Interviewer: The target is a cyanobacterial protein of the 4'-phosphopantetheinyl transferase superfamily, and the binder is a nanobody, numbered sequentially along its chain.

Target sequence: MFQDSVARTKIKGVGVDIASISRIAQLIKNYDRETLTTVFTAGELDYCSSASDLELAYTLCFAIKESVGKALATGLVDIDWHEIEAELNNDRPKICLHGKAHVREQKLGIKKWLVNWWEWECYVLVHVLAV

Starting nanobody: QVQLVESGGGLVQAGGSLRLSCAASERTISYYIVGWFRQAPGKEREFVAAINWVSGYTDYADSVKGRFTISRDNNKNTISLQMNSLKPEDTAVYYCAAALLGSAFSDEKKVEHWGQGTQVTVSS

Folding the sequences together gives this model.
């Protein structure tokens, strides 16, 4: 009975990541904004740089990107990281894929992303489901 | 300006192990994705393994998963590739490589810095 309910919802991928807020804070401090665009989209940079807790916002974006990469089953080596976009202006983050990441999403039959995240001590934990 | 120097290559029998090292000349390498490519005679250079220096997360080509392990040493600005259960098809020149964090590392066009390569030969 429980197995039948799970079988109706086909999960195409799962990704979990834990990111250190202090390490991401050092990343954004040590790189100029042009270099940060290798990781973050312009929209992410605009949102995170104006957030009340900007270090947390950047860390969440970073952890989402790593989690999505794991759910795509290629890590992040086959796509550019800015192709994974996190929109943080909602109650829950929304994920939008572009370029080669979007092509991979389509090949895997992924229709949407479910994102949960927590701040835990000095870390951000992210869990994503591709469905 | 970043220079990458490989070491640890050599001749080994099938089933054996080797450990490659790559030393970076600049501490800024710690903000890169760094790893290894290899090129067998007559074949295209192919991705082997990468490590995201910031997060420590690793990824591998399917052909080496479970046999190779990439690791980093922050104090020495080095990465290592432990290669176990070596097969004759692992014979290649192995190149250390670095790309800016966020780059699709398996695309060699994204690599900004290459080492000179070290030969690994696995005899049957």

How does it sit?

Designer: Every structure and outcome here is a model's prediction, plausible but never measured. CDR3 makes most of the contacts. Its Leu101 nestles among target Leu27, Val39, Phe62 and Trp81, while the following residues hydrogen-bond along the target's loop from Val77 to Asp80. CDR2 meets target Phe62, Glu66 and Lys70, and the binder's Tyr31, in CDR1, rests against target Leu27, Asn30 and Tyr31.

Interviewer: Each variant is compared with its parent, the best design so far. What does Ser103Asn+Ser106Pro do in CDR3?

Designer: It is computed to be strongly unfavorable, with no reliable pose. Binder Ser103 only grazes the target, but Ser106 hydrogen-bonds to target Val77 and Asp78. Proline has neither a hydroxyl nor a backbone NH, making it the likelier cause, though neither change is isolated.

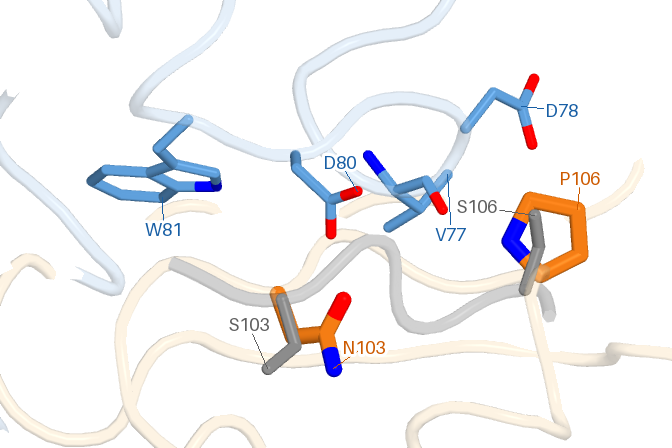
Ser103Asn+Ser106Pro overlaid on the parent's pose near target Val77, Asp78 and Trp81, with old side chains gray, new ones orange and target residues blue. Each close-up shows one of several predicted models, with close polar atoms joined by dashes; the description keeps to bonds found in a majority of the models.

Interviewer: And Ala104Arg+Asp107Ile+Lys110Arg, in the same loop?

Designer: That underperforms badly in silico, and its placement is uncertain. In the parent, Ala104 lies against target Ile79, Lys110 forms a salt bridge with target Asp80, and Asp107 has no lasting contact. Arginine preserves the charge at 110 but may be too large at 104.

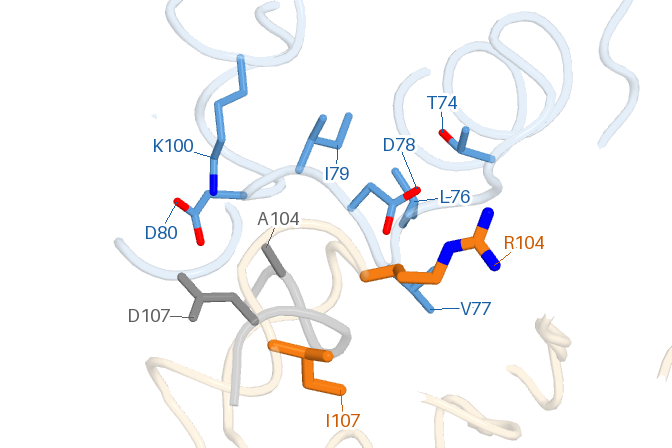
Ala104Arg and Asp107Ile overlaid on the parent's pose near target Asp78, Ile79 and Asp80.

Interviewer: What about Asp59His+Phe105Arg+Ser106Tyr?

Designer: The predicted effect is strongly negative, with no dependable pose. Binder Asp59 in CDR2 and Phe105 and Ser106 in CDR3 all touch target Val77. Surrounding that small hydrophobic residue with new charge and bulk may disrupt the fit.

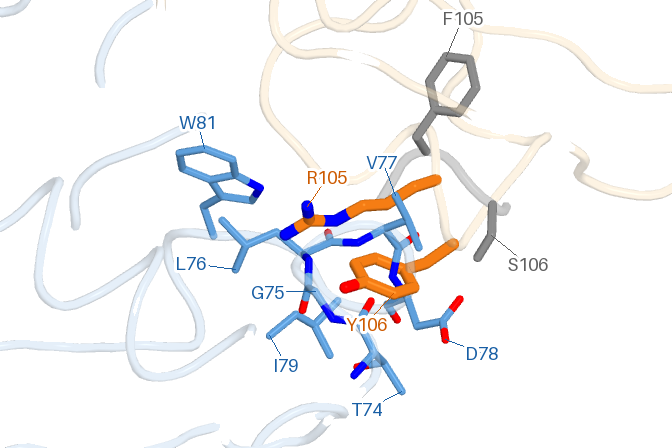
Ser106Tyr and Phe105Arg overlaid on the parent's pose near target Leu76, Val77 and Asp78.

Interviewer: How does Tyr31Arg+Ala104Gly fare?

Designer: It underperforms by a wide margin in silico and finds no clear position. The binder gives up the ring that lies against target Leu27, Asn30 and Tyr31, and the methyl group beside target Ile79. Glycine may also loosen CDR3, but the causes cannot be separated.

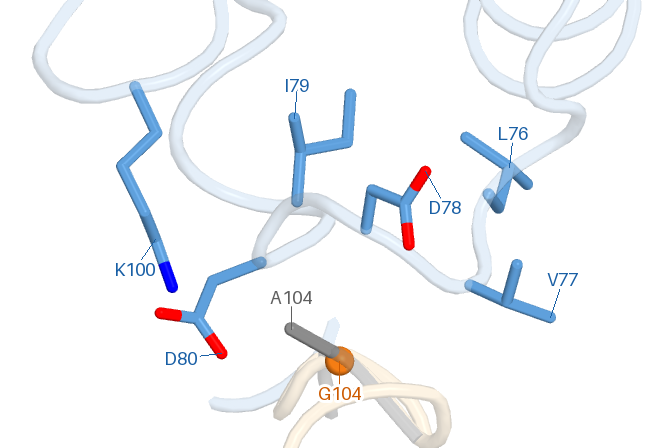
Ala104Gly overlaid on the parent's pose near target Ile79 and Asp80.

Interviewer: And Val54Thr+Leu101Arg?

Designer: This pair is computed to be highly unfavorable, without a trustworthy pose. Binder Val54, in CDR2, and Leu101 both touch target Phe62. Both replacements are more polar, and burying arginine's charge in the hydrophobic pocket around Leu101 would probably be costly.

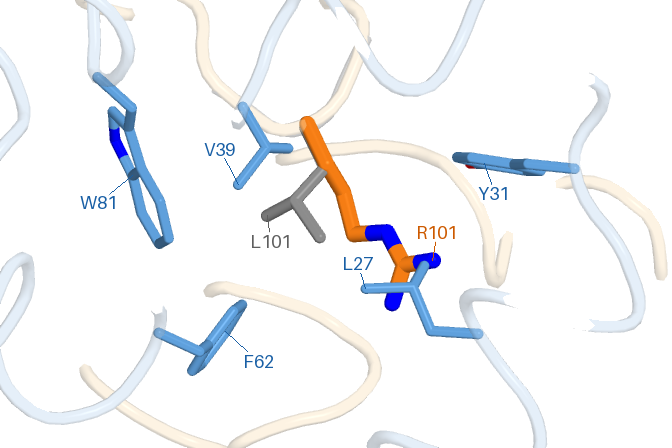
Leu101Arg overlaid on the parent's pose near target Leu27, Val39, Phe62 and Trp81.

Interviewer: What happens with Asp59Ser+Ser103Gly?

Designer: The predicted effect is large and negative, and the binder's position is unresolved. The parent's Asp59 touches target Val77 and its Ser103 makes only glancing contacts, which hardly explains so large a drop. Extra flexibility in CDR3 is one possibility.

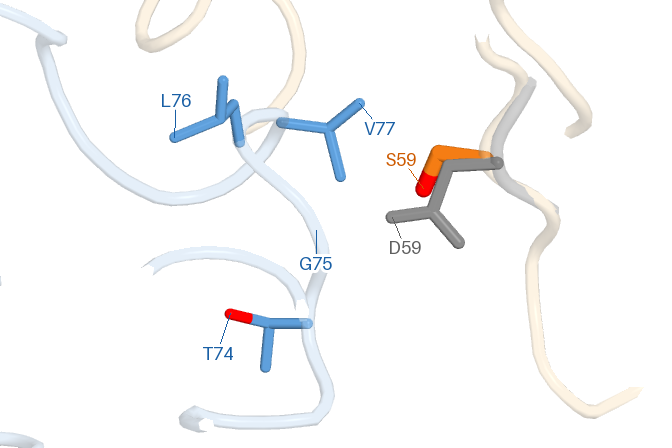
Asp59Ser overlaid on the parent's pose near target Gly75, Leu76 and Val77.

Interviewer: What about Tyr31Glu+Leu101Lys+Gly102Phe?

Designer: It underperforms severely in silico, with no credible pose. Charges replace two binder side chains that touch target Leu27. Binder Gly102 makes a backbone hydrogen bond with target Trp81, and so close an approach may leave no room for a ring.

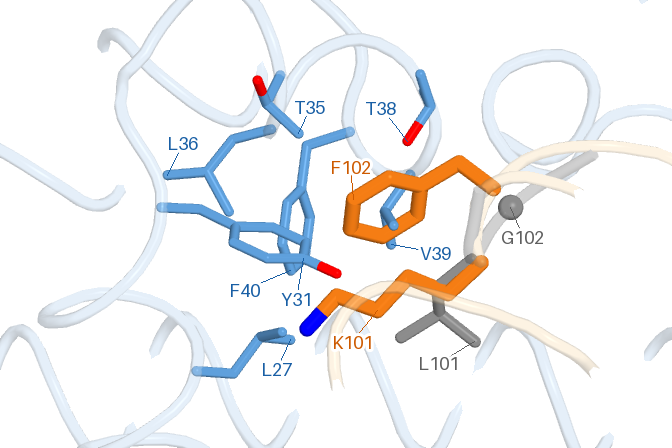
Gly102Phe and Leu101Lys overlaid on the parent's pose near target Leu27, Thr38 and Val39.

Interviewer: And Ser30Ile+Tyr31Gly+Ser103Arg?

Designer: This variant outperforms in silico and becomes the parent. Binder Ile30 touches target Gln26, where serine had no stable contact, and Arg103 settles against target Thr38. Binder Gly31 loses the ring's contacts but keeps the backbone hydrogen bond to target Tyr31.

CDR2 gains hydrogen bonds too, from the backbones of Trp53 and Val54 to target Arg23, and from Asp59 to the backbone of target Leu76. Removing the ring may let the binder reseat, though no single change can take the credit.

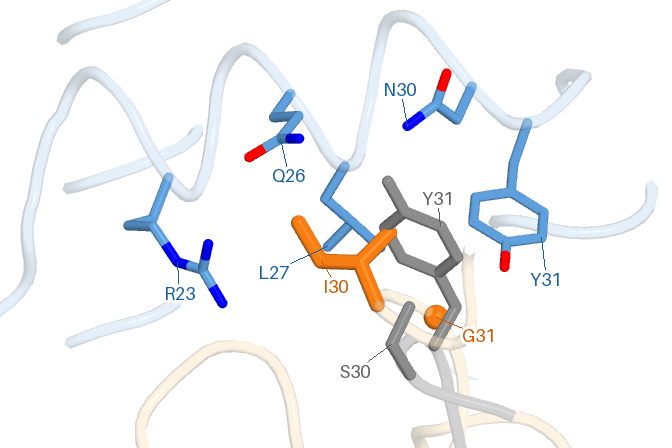
Tyr31Gly and Ser30Ile near target Gln26, Leu27, Asn30 and Tyr31.

Interviewer: From there, what does Ile30Ser+Tyr57Arg+Arg103Ala do?

Designer: It is computed to be unfavorable. In CDR2, Arg57 forms a salt bridge with target Glu66 and still touches Lys70, but loses tyrosine's contact with Leu76. Binder Ser30 lets go of target Gln26, Ala103 only brushes target Thr38, and Leu101 loses its contacts with target Thr38 and Trp81. Those losses appear to outweigh the salt bridge.

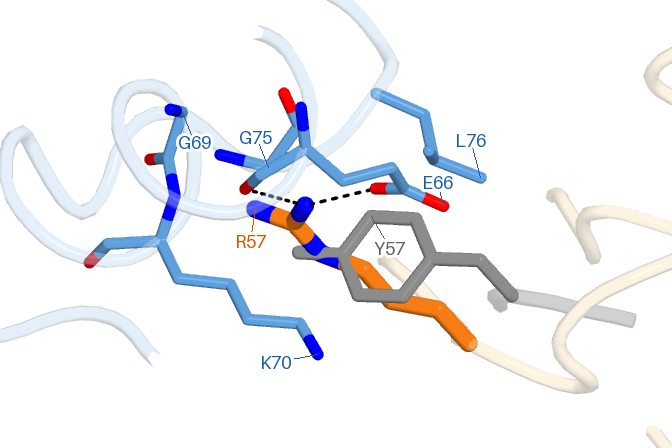
Tyr57Arg near target Glu66, Lys70 and Leu76.

Interviewer: And Ile29Leu+Tyr57Gln?

Designer: The predicted effect is positive, and both changes carry forward. The contacts don't explain why. In CDR1, Ile29 skims target Tyr31 and Leu29 makes no lasting contact. Binder Tyr57 lies against target Lys70 and Leu76, whereas Gln57 merely grazes Glu66 and Lys70. Binder Asp59 also loses its hydrogen bond to target Leu76.

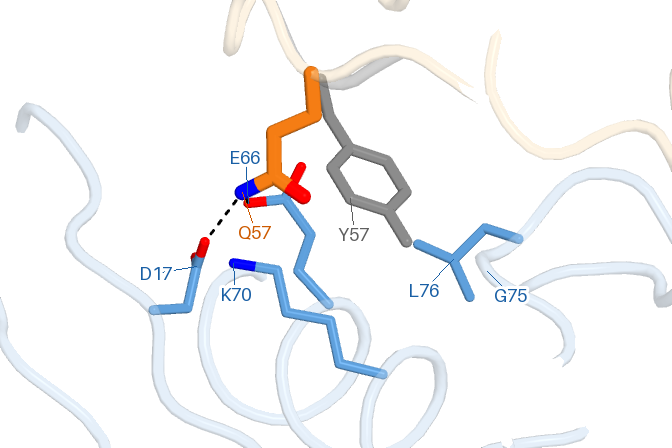
Tyr57Gln near target Glu66, Lys70 and Leu76.

Interviewer: What about Ser55Gln, in CDR2?

Designer: It is computed to be strongly unfavorable. Binder Ser55 touches target Phe62 and hydrogen-bonds to Glu66. Glutamine touches both and reaches target Ala19, but loses the hydrogen bond. Binder Trp53, Val54 and Leu100 also lose contacts with target Arg23, Phe62 and Thr38, respectively, suggesting that the longer side chain displaces its neighbors.

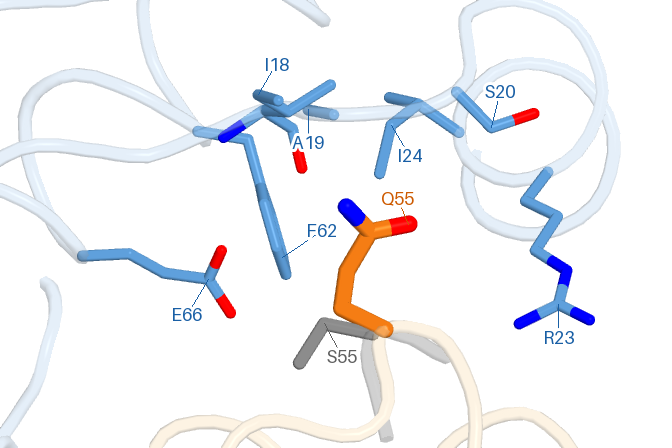
Ser55Gln near target Ala19, Phe62 and Glu66.

Interviewer: And Asn52Val, also in CDR2?

Designer: That outperforms in silico and gives the new parent. Asparagine hydrogen-bonds to target Glu66, while valine nestles against target Leu76 and Trp81. Binder Val54 gains contact with target Ile24, and Gln57 now rests on target Glu66 and hydrogen-bonds to Lys70. This single change suggests that hydrophobic contact is worth more here than the polar bond.

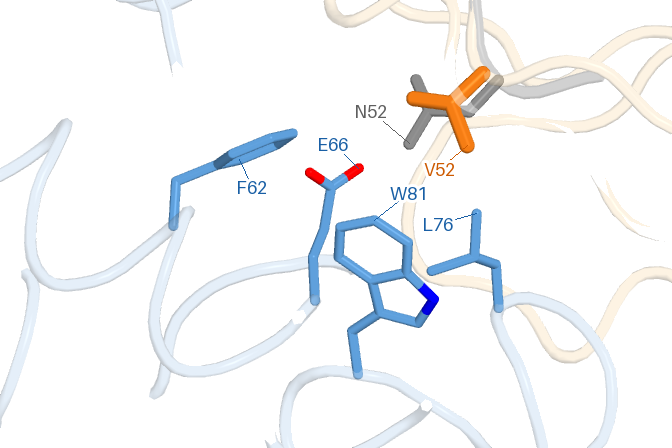
Asn52Val near target Glu66, Leu76 and Trp81.

Interviewer: How does Ser55Thr+Gly102Asp+Lys110Ser fare?

Designer: The predicted effect is sharply negative, and no convincing pose emerges. Threonine adds a branch beside target Phe62, aspartate puts charge where glycine approaches target Trp81, and serine cannot form lysine's salt bridge with target Asp80. Any of these could contribute.

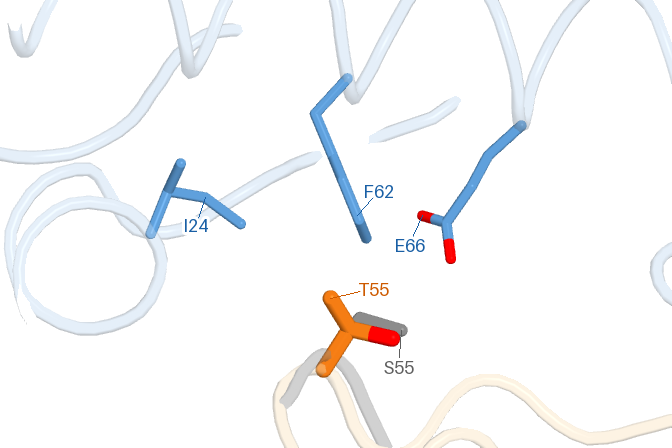
Ser55Thr overlaid on the parent's pose near target Ile24, Phe62 and Glu66.

Interviewer: What does Leu101Ala do?

Designer: It underperforms in silico. The backbone hydrogen bond to target Thr38 survives, but the contacts with target Leu27, Val39, Phe62 and Trp81 vanish, and binder Ser55 loses touch with Phe62. Alanine seems too small to fill the pocket.

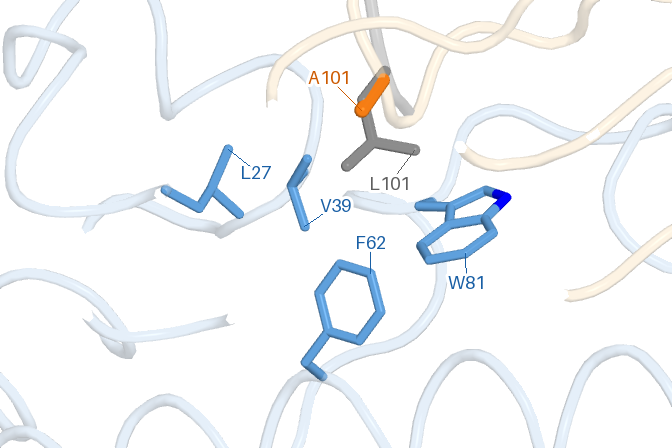
Leu101Ala near target Leu27, Val39, Phe62 and Trp81.

Interviewer: And Asp59Glu?

Designer: It is computed to be neutral, so aspartate stays. In this parent, Asp59 touches target Val77 and again hydrogen-bonds to the backbone of Leu76. Glutamate does both and adds contact with target Gly75 and Leu76, while binder Gln57 gains a hydrogen bond to target Asp17. The extra contacts bring no predicted benefit.

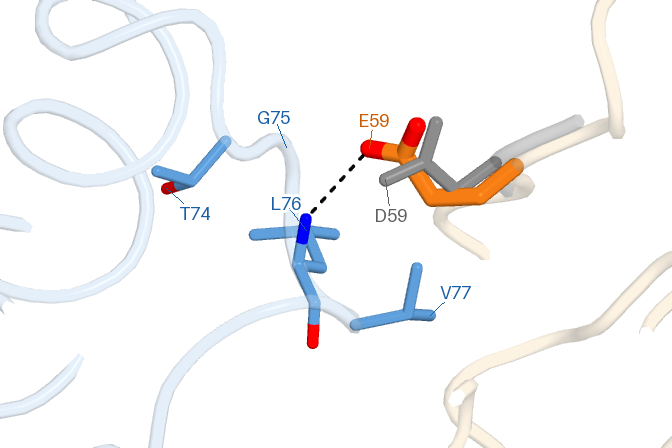
Asp59Glu near target Gly75, Leu76 and Val77.

Interviewer: What about Ile30Tyr+Leu101Phe?

Designer: The pair underperforms heavily in silico. Binder Tyr30 keeps contact with target Gln26, reaches Leu27, and adds hydrogen bonds to Gln26 and the Arg23 backbone. But binder Phe101 trades target Phe62 and Trp81 for Leu36, and binder Val52, Asp59 and Arg103 each lose a contact. The ring may fit the pocket poorly, although tyrosine could share the blame.

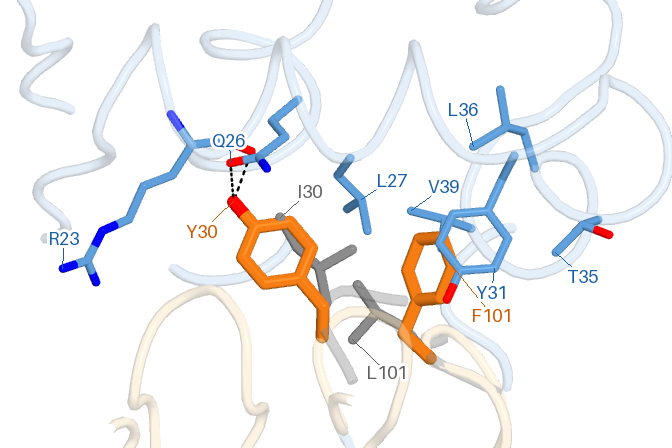
Leu101Phe and Ile30Tyr near target Gln26, Leu27, Leu36 and Val39.

Interviewer: And Ile30Leu?

Designer: The predicted effect is negligible, and isoleucine is kept. Leucine preserves the contact with target Gln26 and adds Leu27, so either aliphatic shape appears to suit this spot.

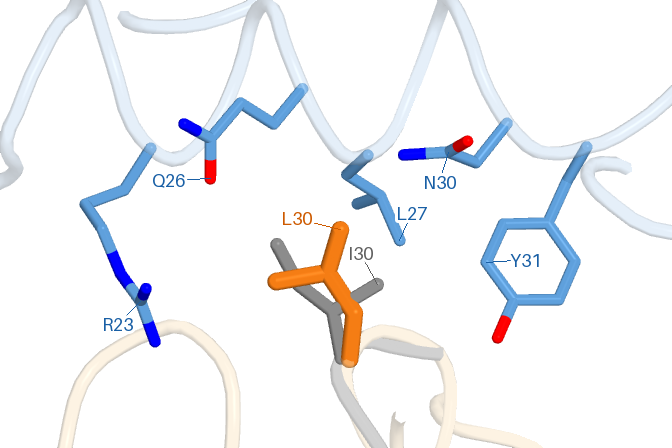
Ile30Leu near target Gln26 and Leu27.

Interviewer: What does Gln57Leu do?

Designer: It performs about like the parent in silico, so glutamine remains. Leucine still touches target Glu66 but exchanges the hydrogen bond to Lys70 for contact with Leu76, which binder Val52 then loses. These shifts seem to cancel.

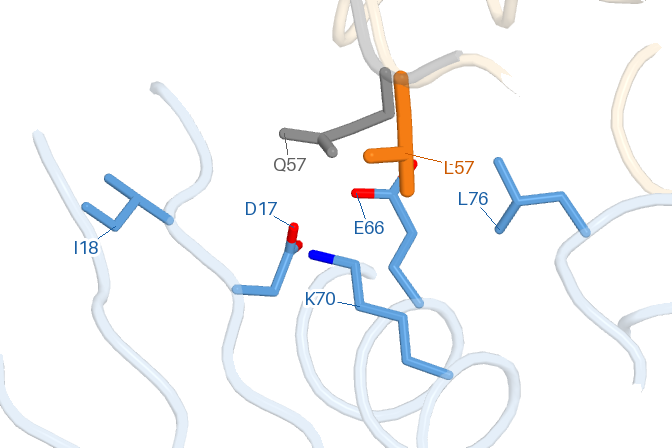
Gln57Leu near target Glu66, Lys70 and Leu76.

Interviewer: Which design is best overall?

Designer: The one carrying Ile29Leu+Ser30Ile+Tyr31Gly+Asn52Val+Tyr57Gln+Ser103Arg. It far outperforms the start in silico, with a confidently modelled interface, although its framework Arg72 lies near the like charge of target Arg23.

Final nanobody: QVQLVESGGGLVQAGGSLRLSCAASERTLIGYIVGWFRQAPGKEREFVAAIVWVSGQTDYADSVKGRFTISRDNNKNTISLQMNSLKPEDTAVYYCAAALLGRAFSDEKKVEHWGQGTQVTVSS

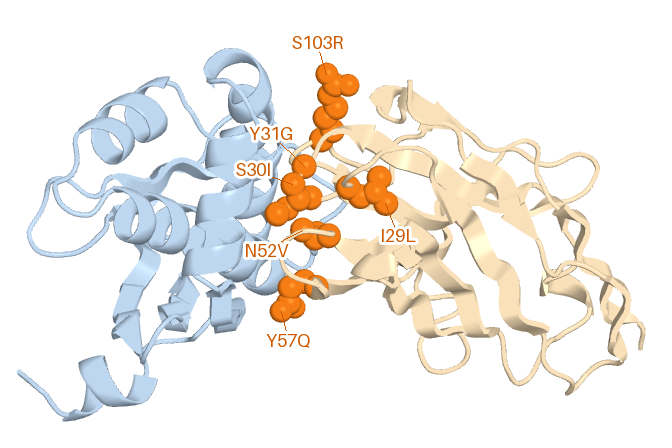
The whole final complex, with the target pale blue, the binder pale orange and side chains that differ from the start as orange spheres.

Interviewer: So what does this target want from a binder?

Designer: The predictions favor hydrophobic side chains of the right size at the center: leucine at binder position 101, filling the pocket of target Leu27, Val39, Phe62 and Trp81, and valine at 52, against target Leu76 and Trp81. Small Ser55 suits the spot beside target Glu66.

They also favor keeping binder Gly102, Ala104, Phe105, Ser106 and Lys110, which hold the target's stretch from Val77 to Trp81, though these were only changed in combinations. Binder Gly31 and Arg103 are favored as a group with Ile30. There is latitude for isoleucine or leucine at binder position 30, glutamine or leucine at 57, and either acid at 59.

On the binder, the predictions argue against shrinking 101 or lengthening 55 and, less certainly, against charge or a ring at 101, a side chain at 102, or proline or bulk at 106. Added contacts appear to help little if they unsettle the central pocket.